How does a protein grip a surface where charged side chains and hydrocarbon lie side by side? This site, built mainly from helices and a strand, mixes aspartate, glutamate and lysine with isoleucine and valine. Covering the nonpolar parts frees water, but burying a charge is costly unless something supplies hydrogen bonds in return.

The target is a K Homology domain-containing protein, possibly just one domain of it, from a Candidatus Pacearchaeota archaeon. The binder is a nanobody, numbered sequentially along its chain rather than by an antibody scheme. All structures and binding effects here are computed, so experiments might show something different.

Target sequence: MQEIYIENIRKVLQNKKELEKKLDIKITNRGKNLFVEGEADNEFTAMQVMEAINCNFSVQRALSLNEDNIILQKINIKDITKRNDLERVRARIIGTQGKTLKTLNNLTECSISINNNRVGIIGPAQEIEDAVDALTSIINGSKQSNIYSRLEKRRKYKKENSPGTDLEDDLSL

Starting nanobody: EVQLVESGGGLVQAGGSLRLSCVASGIGANTNFMAWYRQPPGNERDWVATIFLSGTNYADSVKGRFTVSRDNAKNTLYLQMNSLEPEDTATYYCWDILQQIWGQGTLVTVSS

At the start, the nanobody's CDR1 and CDR2 loops face the target helix running from Glu129 to Asn140. Its CDR3 loop and framework residue Tyr37 meet the target stretch from Gln73 to Asp79.

## Asparagine at 53

Q: What does L53N do in CDR2?

A: It is predicted to destabilize the complex. The binder's Leu53 packs against target Glu129 and Asp133, and its backbone hydrogen-bonds to Asp133. Asparagine only grazes them, and neighboring Ser54 loses its hydrogen bonds to target Asp133 and Arg150. Leucine's packing may hold this part of the loop in place.

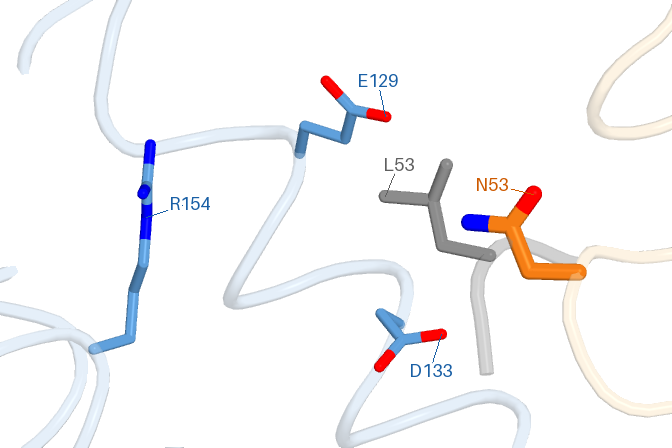
L53N near target Glu129, Asp133 and Arg154, with the old side chain gray, the new one orange and target residues blue. Each close-up shows one of several predicted models, with close polar atoms joined by dashes; the text goes by what most predictions agree on, which may be fewer bonds.

## Phenylalanine at 98

Q: How does L98F fare in CDR3?

A: Predicted binding is essentially unchanged, and Leu98 stays. Phenylalanine keeps leucine's backbone hydrogen bond to target Gln73 and its packing on Gln73 and Val132, while also reaching Ile75, Ile128 and Glu129. The binder's Asn57, however, stops packing on target Asn140, which may offset the wider contact.

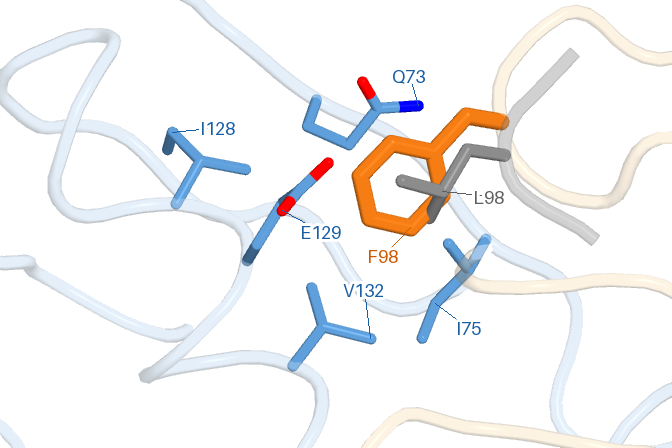
L98F with target Gln73, Ile75, Ile128, Glu129 and Val132.

## Lysine at 33

Q: What follows from F33K in CDR1?

A: The design is a much poorer predicted binder. The binder's Phe33 lies against target Glu129, Val132 and Asp133, whereas the lysine design has no reliable placement on the target. A positive charge might seem to suit the acids, but it apparently cannot replace the ring's packing.

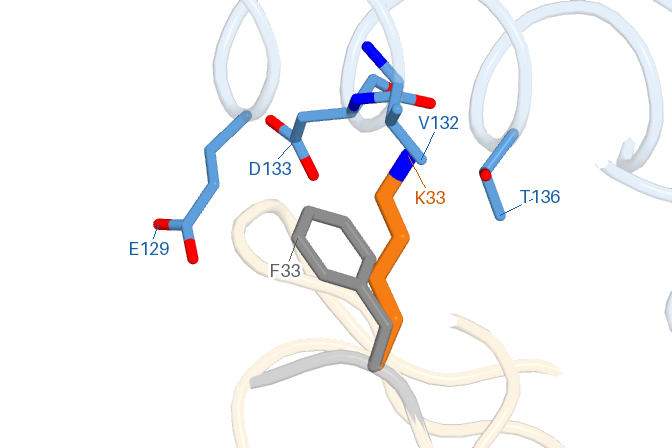
F33K laid onto the earlier design's pose, with target Glu129, Val132, Asp133 and Thr136.

## Serine at 53

Q: What happens with L53S?

A: This design underperforms in silico. Serine hydrogen-bonds to target Asp133 but gives up leucine's packing on Glu129 and Asp133. The binder's Ser54 again loses its bonds to target Asp133 and Arg150, so the polar contact seems inadequate compensation.

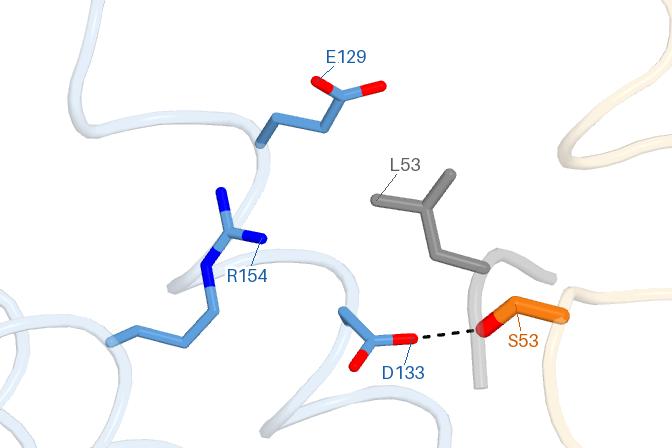
L53S beside target Glu129, Asp133 and Arg154.

## Leucine at 33

Q: How does the complex respond to F33L?

A: The nanobody is predicted to bind far more weakly, and its position on the target becomes uncertain. Leucine is nonpolar too, but smaller and not flat. Covering target Glu129, Val132 and Asp133 probably depends on phenylalanine's shape as well as its hydrophobicity.

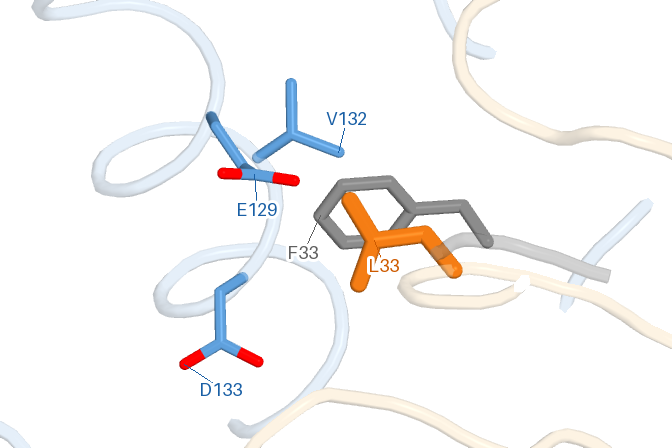
F33L with target Glu129, Val132 and Asp133.

## Isoleucine at 98

Q: What is the effect of L98I?

A: It is predicted to destabilize the complex severely. The binder's Leu98 touches target Gln73 and Val132, but its isomer yields no dependable binding geometry. Unlike leucine and phenylalanine, isoleucine branches right beside the backbone, which could disturb the loop and its hydrogen bond to Gln73.

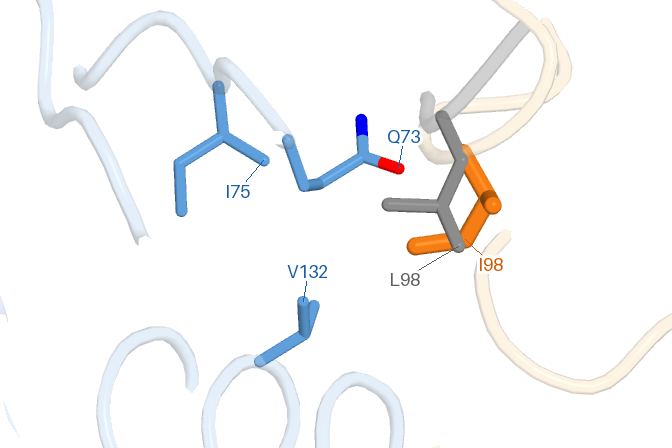
L98I near target Gln73, Ile75 and Val132.

## Lysine at 54

Q: Where does S54K leave CDR2?

A: The design underperforms by a wide margin in silico. The binder's Ser54 hydrogen-bonds to target Asp133 through both backbone and side chain, and also to Arg150. No convincing arrangement emerges with lysine, which may be too long for this spot and repelled by the arginine.

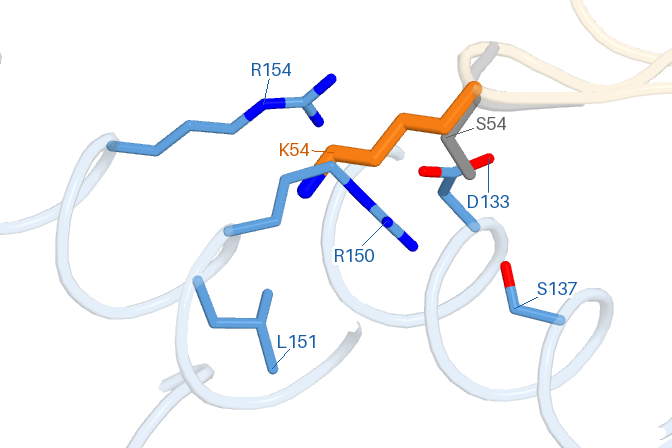
S54K laid onto the earlier design's pose, with target Asp133, Ser137, Arg150, Leu151 and Arg154.

## Tyrosine at 35

Q: What comes of A35Y, at the end of CDR1?

A: Predicted binding is far weaker. The binder's Ala35 only brushes target Asp79, and with tyrosine the complex cannot be modelled with confidence. Slight contact need not mean spare room: the ring may crowd the target or the nanobody's own side chains.

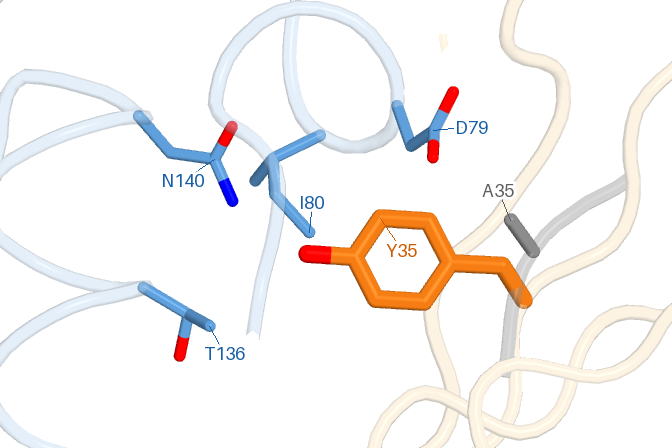
A35Y with target Asp79, Ile80, Thr136 and Asn140.

## Asparagine at 33

Q: How does F33N compare with the best design so far?

A: It is a far poorer predicted binder, with no trustworthy docked structure. A small amide could in principle hydrogen-bond to target Glu129 or Asp133, but it probably cannot cover them and Val132 as phenylalanine does.

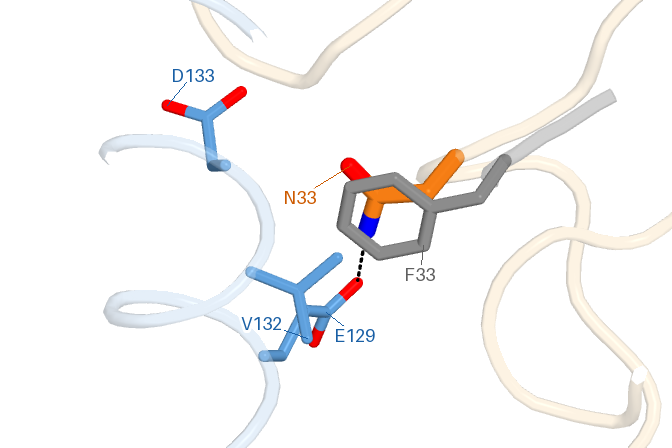
F33N beside target Glu129, Val132 and Asp133.

## Tryptophan at 52

Q: What does F52W do in CDR2?

A: It is predicted to stabilize the complex greatly, and this becomes the best design so far. The binder's Phe52 packs on target Thr136 and Asn140. Tryptophan keeps those contacts, extends to Asp133 and Ser137, and hydrogen-bonds to Ser137. Its broader ring, with an NH that phenylalanine lacks, seems well matched to this polar helix face. Elsewhere, the binder's Tyr37 gains a hydrogen bond to the backbone of target Lys78, and its Trp47 packs on target Ile80.

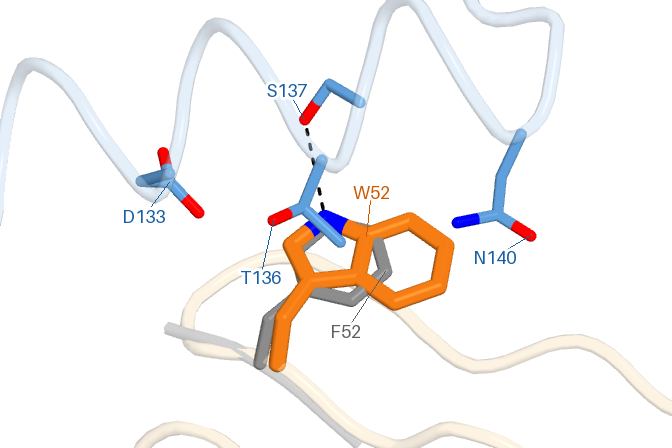
F52W with target Asp133, Thr136, Ser137 and Asn140.

## Aspartate at 57

Q: With Trp52 in place, how does N57D fare?

A: The nanobody is predicted to bind more weakly. Its Asn57 in CDR2 packs on and hydrogen-bonds to target Asn140, while aspartate merely skims Thr81 and Asn140. The shapes are similar, so losing the amide donor or adding a charge is the likely cause.

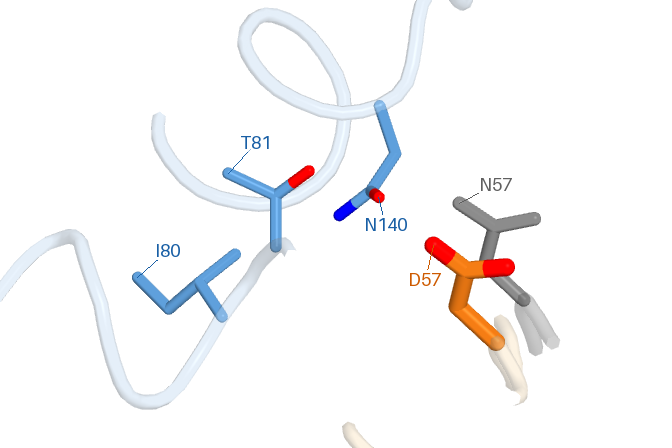
N57D near target Ile80, Thr81 and Asn140.

## Methionine at 100

Q: What happens with Q100M in CDR3?

A: It outperforms in silico, and Met100 is carried forward with Trp52. Glutamine hydrogen-bonds to the backbone of target Lys74, whereas methionine packs against that residue. The binder's Ile97 also gains contact with target Asp79. The glutamine's bond appears dispensable, though these contacts do not settle why the exchange helps.

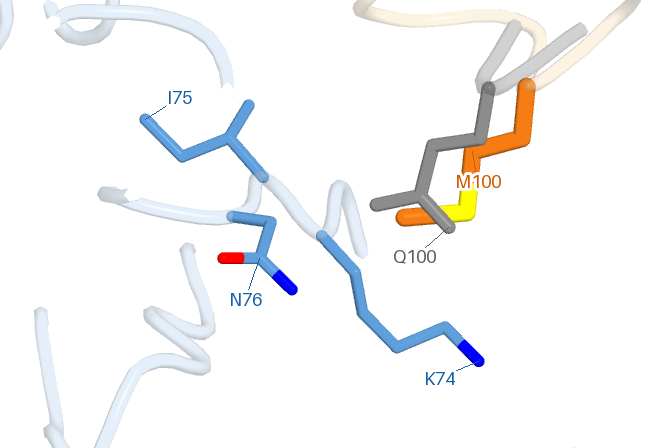
Q100M with target Lys74, Ile75 and Asn76.

## Glycine at 53

Q: What is the effect of L53G?

A: The result is a much poorer predicted binder. Glycine makes a backbone hydrogen bond to target Asp133 but has no side chain to pack on it or on Glu129. As with asparagine and serine, losing leucine's packing seems costly, and glycine may also loosen the loop.

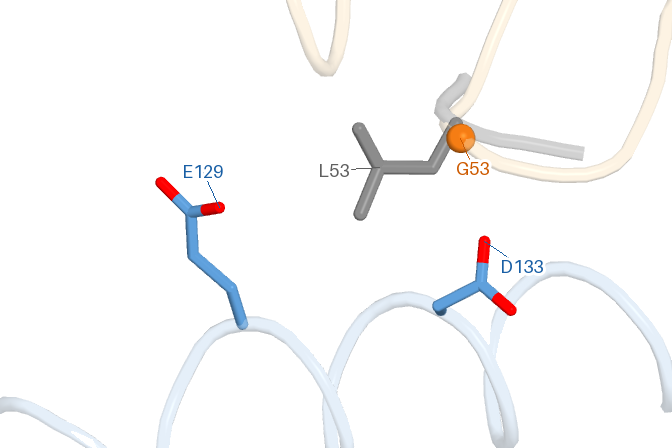
L53G beside target Glu129 and Asp133.

## Valine at 95

Q: How does the complex respond to W95V in CDR3?

A: The mutation is predicted to destabilize it sharply. The binder's Trp95 both packs on and hydrogen-bonds to target Asp79, while valine makes no consistent contact with the target. The binder's Trp47 now packs on Asp79, but this apparently cannot replace a ring that both covers the acid and bonds to it.

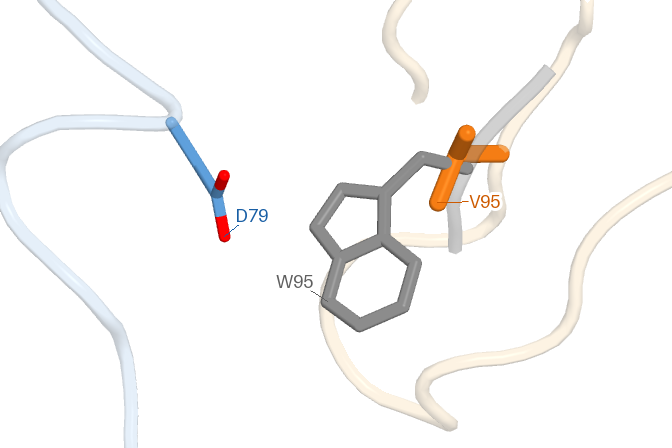
W95V with target Asp79.

## Valine at 50

Q: What follows from T50V in CDR2?

A: The nanobody is predicted to bind more tightly, so Val50 joins Trp52 and Met100 in the best design so far. Threonine packs on target Ile80 and hydrogen-bonds to the backbone of Asp79. Valine, with a methyl in place of the hydroxyl, keeps only the packing. The binder's Trp47 gains contact with target Asp79, and its Met100 with target Ile75. A fully nonpolar neighbor for Ile80, along with these adjustments, plausibly outweighs the lost bond.

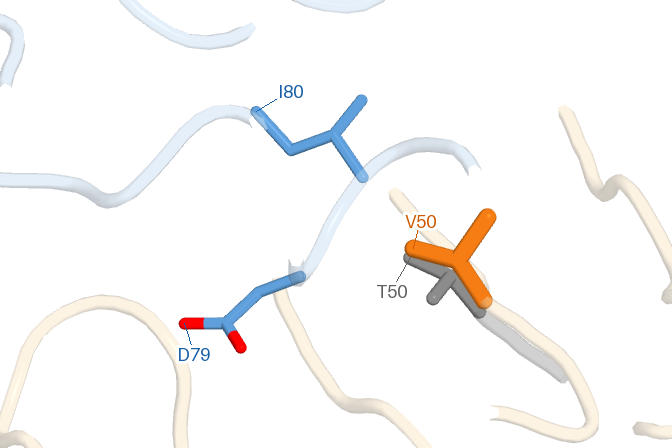
T50V near target Asp79 and Ile80.

## Glutamate at 100

Q: What does M100E do?

A: It performs about equally in silico, and Met100 stays. Methionine's packing on target Lys74 and Ile75 gives way to a salt bridge between glutamate and target Arg118. These quite different interactions seem to be of similar worth.

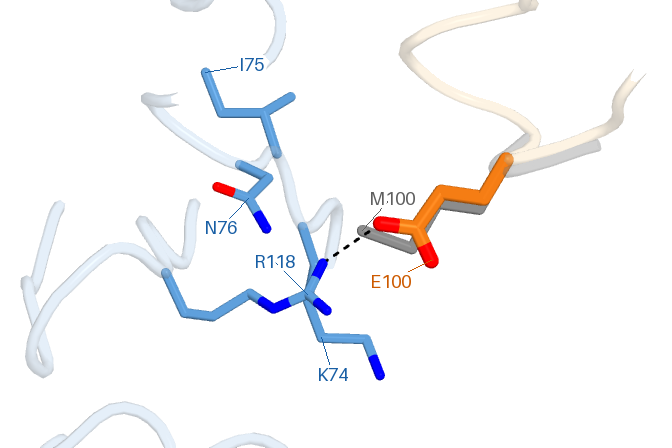
M100E with target Lys74, Ile75, Asn76 and Arg118.

## Tryptophan at 33

Q: What comes of F33W?

A: The design is predicted to bind far more weakly. Tryptophan still packs on target Val132 and Asp133 but trades Glu129 for Thr136. The binder's Trp52 loses its packing on target Asp133, and its Leu98 loses target Val132. The larger ring probably displaces its neighbors, suggesting that phenylalanine's particular size and shape matter.

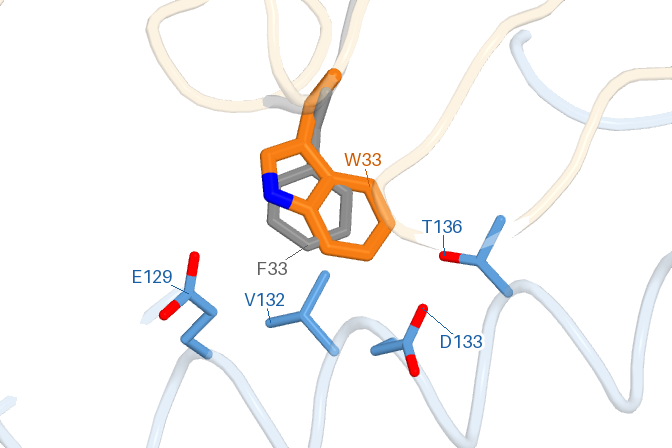
F33W beside target Glu129, Val132, Asp133 and Thr136.

## Tryptophan at 100

Q: How does M100W fare?

A: Predicted stability stays about level, so methionine is retained. Tryptophan keeps the packing on target Lys74 and Ile75, extends it to Asn76, and hydrogen-bonds to the Lys74 backbone. The contacts alone do not explain why these additions bring no clear gain.

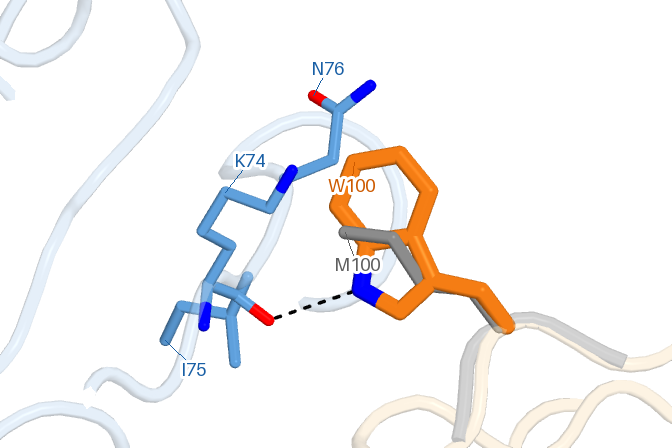
M100W with target Lys74, Ile75 and Asn76.

## What this target wants

The best design overall carries T50V, F52W and Q100M. It is a far better predicted binder than the starting nanobody, and its interface is modelled with confidence.

Final nanobody: EVQLVESGGGLVQAGGSLRLSCVASGIGANTNFMAWYRQPPGNERDWVAVIWLSGTNYADSVKGRFTVSRDNAKNTLYLQMNSLEPEDTATYYCWDILQMIWGQGTLVTVSS

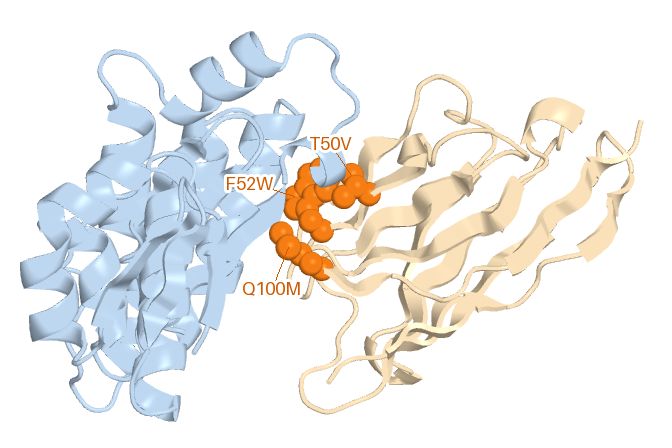
The whole final complex, with the target pale blue, the binder pale orange and the side chains that differ from the start as orange spheres.

Along the target helix from Glu129 to Asn140, the predictions favor closely fitted packing supported by neutral hydrogen-bonding groups. On the binder, that means Phe33 over Glu129, Val132 and Asp133, Leu53 against the same acids, and Trp52 spanning Asp133 to Asn140 while bonding to Ser137. The binder's small Ser54 bonds to target Asp133 and Ser137, and its Asn57 amide pairs with target Asn140.

Around target Asp79 and Ile80, they favor Trp95 on the acid and nonpolar Val50 on the isoleucine, with the binder's framework residues Tyr37 and Trp47 adding contacts. Near the target strand, binder position 98 accepts leucine or phenylalanine. Position 100 is more permissive: methionine improves on glutamine, and glutamate or tryptophan does about as well as methionine.

The predictions disfavor every tested replacement of the binder's Phe33, small or polar residues at 53, tyrosine at 35, aspartate at 57, valine at 95 and isoleucine at 98. They also disfavor lysine at 33 or 54 despite the nearby target acids, suggesting that fit counts for more there than opposite charge.